# Substitutions in an antibody Fv against a nuclear transport factor 2 family protein

The target is a nuclear transport factor 2 family protein from Actinomycetes.

Target sequence: MPAHGGFAPAPEDVEEVLAWFARYDALAVARDIEAMADQAMFPVNEVTDGQAETCDRERFVAQMTQELGGAGDIAMESARTPHFINENLVFVVTDATITAAGHSQQVRYGDLLVRCGGEWKFQTMVQGGWGES

Starting Fv, with VH and VL each numbered sequentially: VH: QVQLVQSGAEVKKPGASVKVSCKASGFNFVGYKINWMRQAPGQGLEWMGWIRPLLVYPKYADKFQGRVTFTLDTSISTAYMELSRLRSDDTAVYYCARSRNFSYYLDYWGQGTLVTVSS VL: DVVMTQSPLSLPVTLGQPASISCRSSQSVLDSAGYNFLHWYLQKPGQSPQLLIYKASNRFSGVPDRFSGSGSGTDFTLKISRVEAEDVGVYYCMQSLELPYTFGQGTKLEIK

Predicted structure:
């Protein structure tokens, strides 16, 4: 997509972000909660309708365990649109279909990724990514 | 505006089952948990559990495990609670209420459904 | 299960006077991030419960500022600075840190 302010992502920058999400999605489907938490820069901002809170790792793990634990197979089909602010900051809009227990739901959510120590980590979740839409 | 509208009062005999509906409007149904509570006549509130529409994942209070089932029809934004093998002490007003993933409080409640179990 | 104990259970109050309701939990409801998962509800006669205060001290939308909540860990207080006729009903505290979520026994507020 067109650059603003002089940064124009290369195809490999976009591909790196999309690959990061593919790995994160796989962790969520596998319910590897500790590995999911490793993909975040804490404290994480959680922004929903009319509310914003911060979340440390311990609460993130507890919440994800409660929300994802024990469920059957989960499948995701997603389309992601990265919007780079610069080489170290990207906001990604996701349109996904989530299938669980024979039900399919369409969701849209956003994530701010920050480059931290050479790796992408999410720092802000808009709509929670898992049912706030 | 946010609304939760429940089905009407029911009279049942011991041993029967009852299914109470809770129809949501004014918010994104899949983004919230639907909680179920009950209140026996003249008594306090008791949490029965919740269901998460996105993952169709119920949690039941241990007291009701094996007798209660939560289900959904997402096409009409409706949650259901079915309680089986009814006893006279299941006579209560049953409420649904919503909560969010990260805020575990019950912000909007249905109007309540009286279920009377009598021989 | 976390036991929630309210006092008093019956609270007759003169109109315009303050009221205070105590809620004690059998174990802490403070999470590791510093939030108290303790909420207050009012059930007016013939109505369903309505949220007043969430996470110990936050007033829900539309709740008058004469209502306030305080406390942390195991001891919590709901205060009404000046009781009005519309405040009559049963007040419940609820914890939501541990499953099952549990309510206090209720405090019936009446105008004397």
């Amino acid at each position: 997509m067109p650059a603003h302010g002089g940064f124009a992502p290369a195809p490999e920058d976009v591909e790196e972000v999309l690959a990061w999400f593919a790995r994160y999605d796989a962790l969520a489907v596998a319910r590897d909660i500790e590995a999911m938490a490793d993909q975040a820069m804490f404290p994480v901002n959680e922004v929903t309708d009319g509310q914003a809170e911060t979340c440390d790792r311990e609460r993130f793990v507890a919440q994800m365990t409660q929300e994802l634990g024990g469920a059957g197979d989960i499948a995701m089909e997603s389309a992601r649109t990265p919007h780079f602010i610069n080489e170290n900051l990207v906001f990604v809009v996701t349109d996904a279909t989530i299938t669980a227990a024979g039900h399919s739901q369409q969701v849209r959510y956003g994530d701010l990724l920050v480059r931290c120590g050479g790796e992408w980590k999410f720092q802000t979740m808009v709509q929670g990514g898992w049912g706030e839409s | 505006q946010v609304q939760l509208v429940q089905s009407g009062a029911e009279v049942k005999k011991p041993g029967a089952s009852v299914k109470v509906s809770c129809k949501a409007s004014g918010f994104n149904f899949v983004g919230y948990k639907i909680n179920w509570m009950r209140q026996a006549p003249g008594q306090g509130l008791e949490w029965m559990g919740w269901i998460r529409p996105l993952l169709v994942y119920p949690k039941y209070a241990d007291k009701f495990q094996g007798r209660v089932t939560f289900t959904l029809d997402t096409s009409i934004s409706t949650a259901y609670m079915e309680l089986s093998r009814l006893r006279s002490d299941d006579t209560a007003v049953y409420y649904c209420a919503r909560s969010r993933n990260f805020s575990y409080y019950l912000d909007y409640w249905g109007q309540g459904t009286l279920v009377t179990v009598s021989s | 299960d976390v036991v929630m104990t309210q006092s008093p259970l019956s609270l007759p109050v003169t109109l315009g006077q303050p009221a205070s309701i105590s809620c004690r939990s059998s174990q802490s409801v403070l999470d590791s991030a510093g939030y108290n998962f303790l909420h207050w509800y009012l059930q007016k006669p013939g109505q369903s419960p309505q949220l007043l205060i969430y996470k110990a001290s936050n007033r829900f939308s539309g709740v008058p500022d004469r209502f306030s909540g305080s406390g942390s860990g195991t001891d919590f207080t709901l205060k009404i600075s000046r009781v009005e006729a519309e405040d009559v009903g049963v007040y419940y505290c609820m914890q939501s840190l541990e499953l099952p979520y549990t309510f206090g026994q209720g405090t019936k507020l009446e105008i004397k």

All structures and changes in binding described here are computed, not measured.

## Trial 1: VH G31E + VL A33S

VH Gly31, in CDR-H1, has no steady contact with the target, while VL Ala33, in CDR-L1, grazes target Asp56. Together, the substitutions are predicted to boost binding greatly over the starting design, and this variant becomes the baseline.

VL Ser33 hydrogen-bonds to both the side chain and backbone of target Asp56. VH Glu31 rests against target Gly128, and VH Phe102 gains contact with target Glu67. A small hydroxyl group suits a nearby carboxylate, but this trial cannot divide the credit between the substitutions.

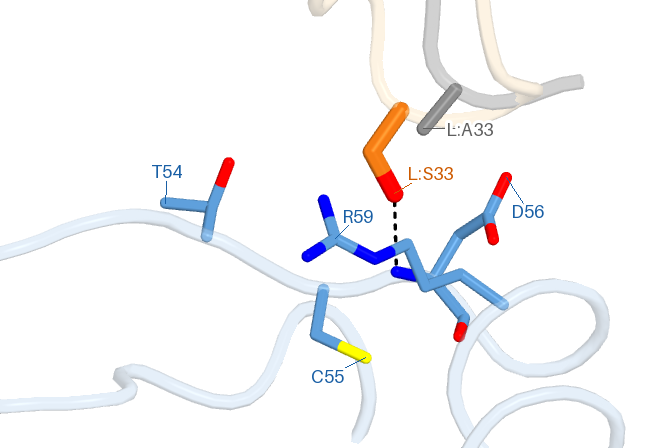
VL A33S, with the old side chain in gray, the new one in orange, and target Thr54, Cys55, Asp56 and Arg59 in blue. Throughout, dashed lines are the polar contacts of just the one model drawn; the text follows the consensus of the predictions, so the two can differ.

## Trial 2: VH Y32H + VH N101G

VH Tyr32 lies against target Gly129, and the backbone of VH Asn101, in CDR-H3, hydrogen-bonds to target Trp130. Predicted affinity is essentially unchanged, so the baseline stays.

VH His32 keeps the packing and adds a hydrogen bond to the target Gly129 backbone, whereas VH Gly101 only brushes target Gln51 and Gly131. VH Phe102 trades target Gln63 and Met64 for Thr48 and Glu53. Gains and losses may cancel.

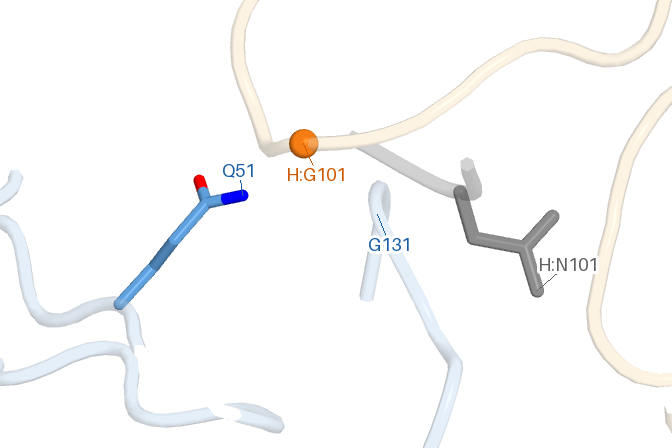
VH N101G near target Gln51 and Gly131, with the old binder laid onto the new pose.

## Trial 3: VH V56S + VL S33Y

VH Val56, in CDR-H2, sits against target Ala101 and His103, and VL Ser33 hydrogen-bonds to target Asp56. Predicted affinity decreases sharply, and neither substitution is kept.

VH Ser56 scarcely reaches target Ala100. VL Tyr33 hydrogen-bonds along the target backbone from Thr54 to Asp56 and meets target Arg59, but the pose shifts and CDR-H1 loses contacts with target Gln105 and Gly128. The bulky ring may displace the Fv, while serine gives up valine's nonpolar packing. New contacts alone do not guarantee a better design.

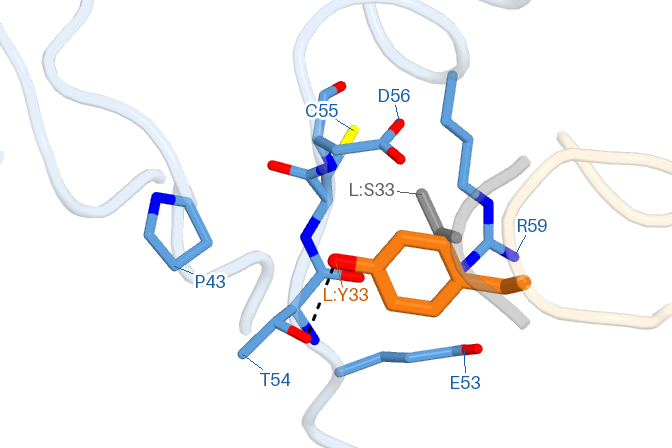
VL S33Y beside target Thr54, Cys55, Asp56 and Arg59.

## Trial 4: VH E31N + VH V56G

In the baseline, VH Glu31 touches target Gly128, and VH Val56 touches target Ala101 and His103. This pair is predicted to diminish binding and is set aside.

VH Asn31 now meets target Gln127, while VH Gly56 retains only faint contact with valine's partners. Both variants that remove this valine fare worse, suggesting that its packing matters, although neither changes it alone.

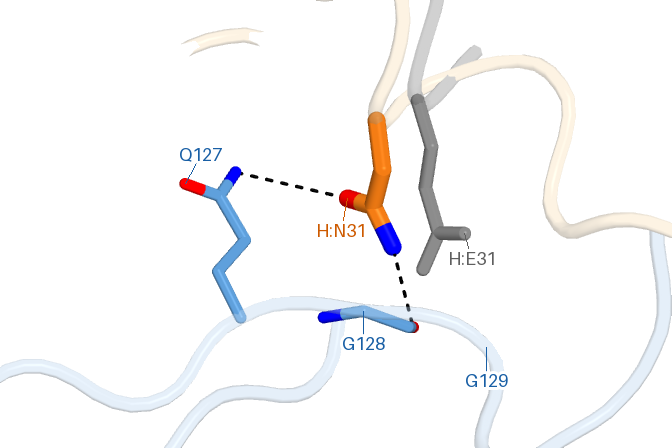
VH E31N with target Gln127, Gly128 and Gly129.

## Trial 5: VH Y57F + VL S32Y

VH Tyr57, in CDR-H2, lies across target Glu67, Gly70 and Ala71 and hydrogen-bonds to the Gly70 backbone. VL Ser32 hydrogen-bonds to target Asp56 and touches Glu58. Predicted affinity is far lower, leaving the baseline in place.

The variant cannot be placed reliably on the target, so its contacts are unknown. Phenylalanine lacks tyrosine's hydroxyl, and a ring may not fit where VL Ser32 sits. Either could be responsible.

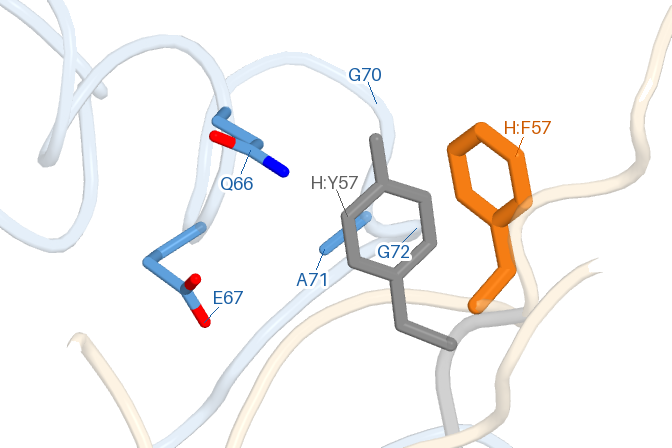
VH Y57F near target Glu67, Gly70 and Ala71, with the variant laid onto the earlier design's pose.

## Trial 6: VL S32Y + VL Y54L

VL Ser32 contacts target Asp56 and Glu58, while the framework residue VL Tyr54 hydrogen-bonds to target Glu132. The substitutions are predicted to diminish binding severely and are not carried forward.

No dependable pose emerges. Leucine's side chain cannot supply the hydrogen bond to target Glu132, but VL S32Y, shared with the previous trial, is also a suspect.

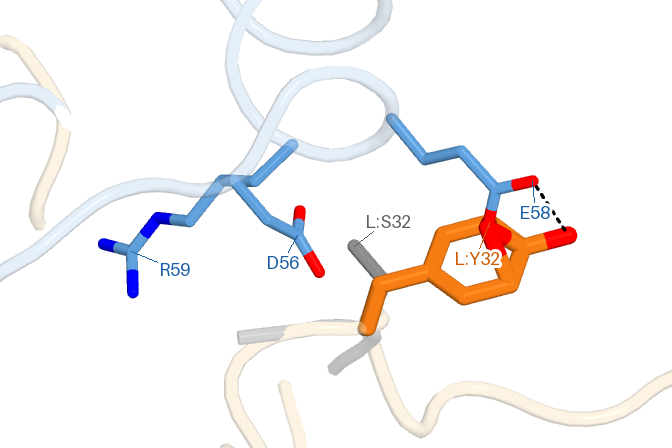
VL S32Y beside target Asp56, Glu58 and Arg59.

## Trial 7: VH Y108Q + VL S32Y

VH Tyr108, in CDR-H3, makes no lasting target contact, unlike VL Ser32 with its partners, target Asp56 and Glu58. Predicted affinity decreases steeply, and the baseline holds.

The binding geometry is again uncertain. VL S32Y has now fared badly with three different companions, making it the likeliest common cause. This acidic patch probably has room for serine but not tyrosine.

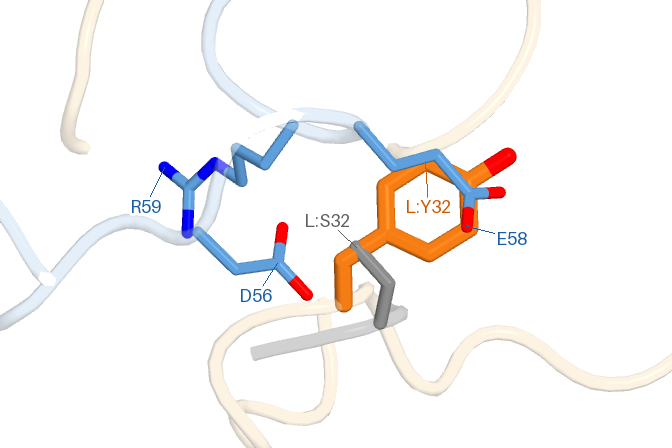
VL S32Y near target Asp56, Glu58 and Arg59, with the variant laid onto the earlier design's pose.

## Trial 8: VH F102I + VL D31Y

VH Phe102 nestles among target Gln63, Met64, Glu67 and Trp130, and its backbone hydrogen-bonds to target Arg59. VL Asp31 forms a salt bridge with that same arginine. With both replaced, predicted affinity is much lower, so the variant is dropped.

Its modelled placement is too uncertain to assign contacts. Isoleucine may fill the aromatic ring's space poorly, and tyrosine cannot replace aspartate's charge, but the effects cannot be separated.

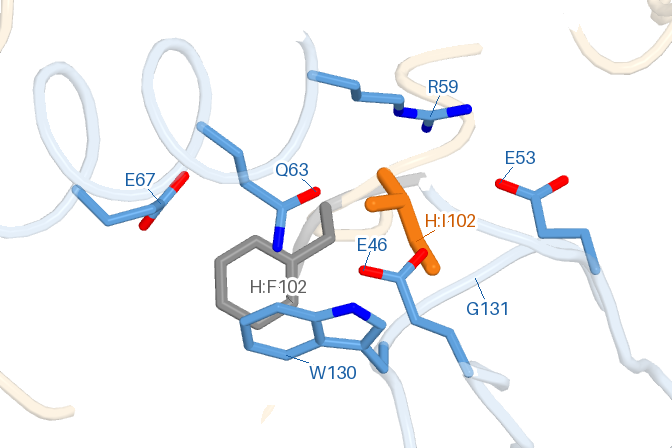
VH F102I among target Arg59, Gln63, Glu67 and Trp130.

## Trial 9: VL Y35N

VL Tyr35, in CDR-L1, leans on target Glu53 and hydrogen-bonds to the target Thr54 backbone. Predicted affinity holds about steady, and the baseline keeps its tyrosine.

VL Asn35 makes only glancing contact with target Glu53. Because this substitution comes alone, it suggests that tyrosine's contacts bring little net benefit here.

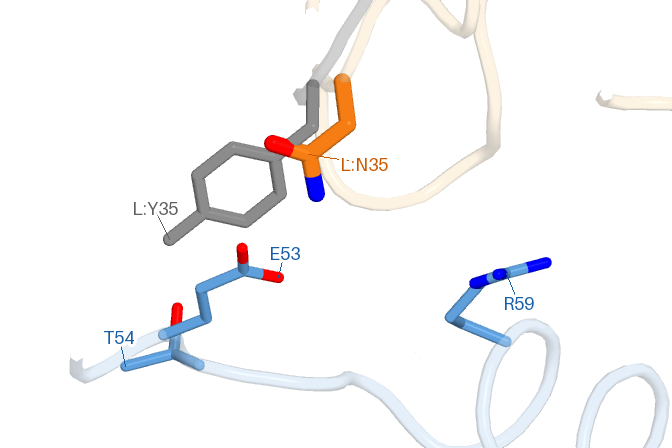
VL Y35N with target Glu53, Thr54 and Arg59.

## Trial 10: VH N101K + VL F37W

VH Asn101 hydrogen-bonds through its backbone to target Trp130, and VL Phe37 rests against target Arg59. The pair leaves predicted binding about the same and is not adopted.

VH Lys101 reaches target Glu67 and hydrogen-bonds to target Gln127, while VL Trp37 hardly meets target Arg59. With both glycine and lysine appearing in neutral variants, VH position 101 seems tolerant, though the accompanying substitutions could mask an effect.

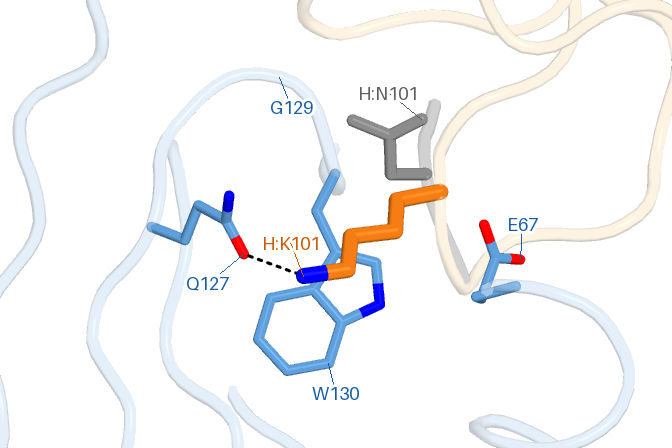
VH N101K near target Glu67, Gln127, Gly129 and Trp130.

## Trial 11: VH R52N + VH P53I

In CDR-H2, VH Arg52 lies against target Glu67, forming a salt bridge and a hydrogen bond to its backbone. VH Pro53 just brushes target Gln105. Predicted affinity increases, and both substitutions enter the baseline.

VH Asn52 hydrogen-bonds to target Glu67, and the VH Ile53 backbone hydrogen-bonds to target Gln105. In the framework, VH Thr74 gains a hydrogen bond to target His103. Replacing proline frees a backbone NH and may let the loop settle more favorably, although neither substitution is tested alone.

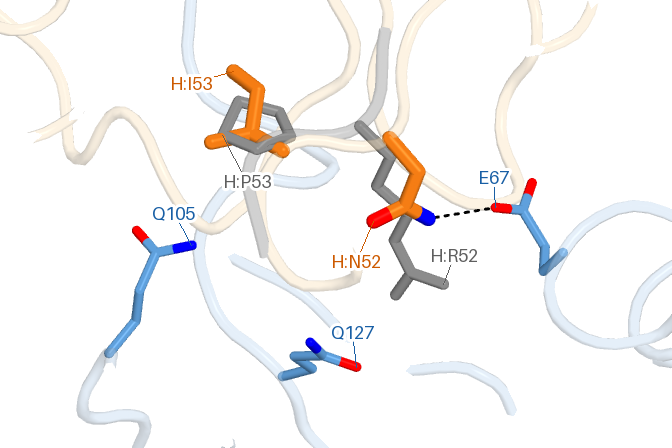
VH R52N + VH P53I with target Glu67, Gln105 and Gln127.

## Trial 12: VH E31G

In the current baseline, VH Glu31 touches target Gly129 and hydrogen-bonds to its backbone. Restoring the starting glycine is predicted to boost binding, and the change is carried forward.

VH Gly31 only skims target Trp130, but VH Asn28 now packs against that tryptophan, and VH Arg100 gains a salt bridge with target Asp49. Removing the side chain may let other residues fit better. This also points to VL A33S as the likelier source of the gain in trial 1, though CDR-H2 has changed since then.

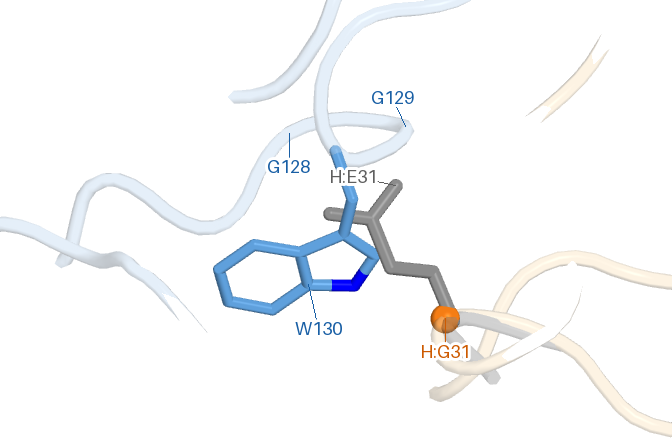
VH E31G beside target Gly128, Gly129 and Trp130.

## Trial 13: VH G26K + VH Y57R

VH Gly26 has no consistent target partner. VH Tyr57 covers target Glu67, Gly70 and Ala71, hydrogen-bonding to the Gly70 backbone. Predicted affinity is lower, so the baseline is retained.

VH Lys26 finds no steady partner either. VH Arg57 still touches target Gly70 and hydrogen-bonds to the backbone of target Gln66 and Glu67, but the pose shifts. VH Asn28, Leu54 and Arg100 lose their respective contacts with target Trp130, Val107 and Asp49. Replacing the flat ring seems the more likely cause.

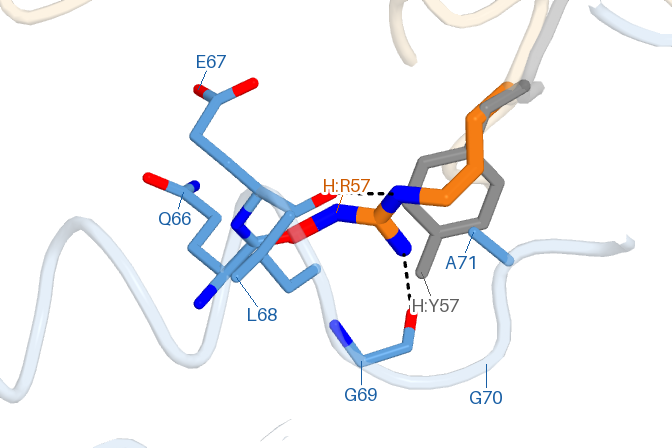
VH Y57R along the target segment from Gln66 to Ala71.

## Trial 14: VH I53Q + VH Y57S

The VH Ile53 backbone hydrogen-bonds to target Gln105, while VH Tyr57 spans target Glu67, Gly70 and Ala71. Predicted affinity decreases greatly, and both substitutions are discarded.

VH Gln53 has no stable target contact. VH Ser57 hydrogen-bonds to the backbone of target Glu67 and Ala71 but packs only against Ala71. Elsewhere, VH Val30 loses target Val107, VH Val56 loses target His103, and VH Arg100 loses target Asp49. Disturbing CDR-H2 at either position may loosen the wider interface.

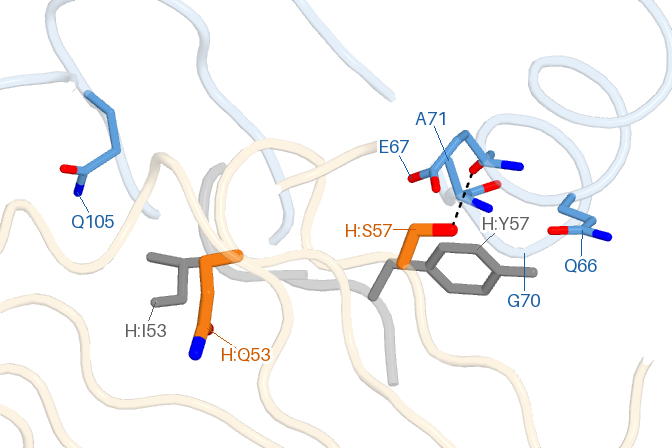
VH I53Q + VH Y57S with target Glu67, Gly70, Ala71 and Gln105.

## The final design

The best design is the baseline from trial 12, with predicted affinity far higher than at the start. It carries VH R52N + VH P53I + VL A33S, with VH position 31 back at glycine.

Final Fv: VH: QVQLVQSGAEVKKPGASVKVSCKASGFNFVGYKINWMRQAPGQGLEWMGWINILLVYPKYADKFQGRVTFTLDTSISTAYMELSRLRSDDTAVYYCARSRNFSYYLDYWGQGTLVTVSS VL: DVVMTQSPLSLPVTLGQPASISCRSSQSVLDSSGYNFLHWYLQKPGQSPQLLIYKASNRFSGVPDRFSGSGSGTDFTLKISRVEAEDVGVYYCMQSLELPYTFGQGTKLEIK

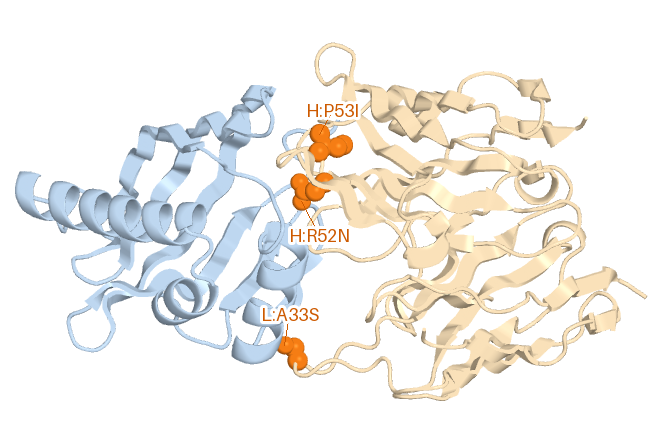
The final complex, with the target in pale blue, the binder in pale orange, and side chains that differ from the start as orange spheres.

## What this target wants from a binder

Around target Asp56 and Glu58, the predictions favor small hydrogen-bonding side chains, namely serine at VL positions 32 and 33. Variants with tyrosine at either position fare much worse.

In CDR-H2, they favor VH Asn52 and Ile53 as a pair, hydrogen-bonding to target Glu67 and Gln105. They also favor keeping nonpolar VH Val56 against target Ala101 and His103, and the ring and hydroxyl of VH Tyr57 at the target Gly70 loop. Aromatic VH Phe102 against the target helix bearing Gln63, Met64 and Glu67 appears worth preserving, as does acidic VL Asp31 opposite target Arg59. All these preferences are inferred from paired substitutions.

Single substitutions favor glycine over glutamate at VH position 31 in the final setting, and show little preference between tyrosine and asparagine at VL position 35. Overall, the predictions argue against adding bulk beside target Asp56, stripping packing from VH positions 56 and 57, or gaining local hydrogen bonds at the expense of contacts across the interface.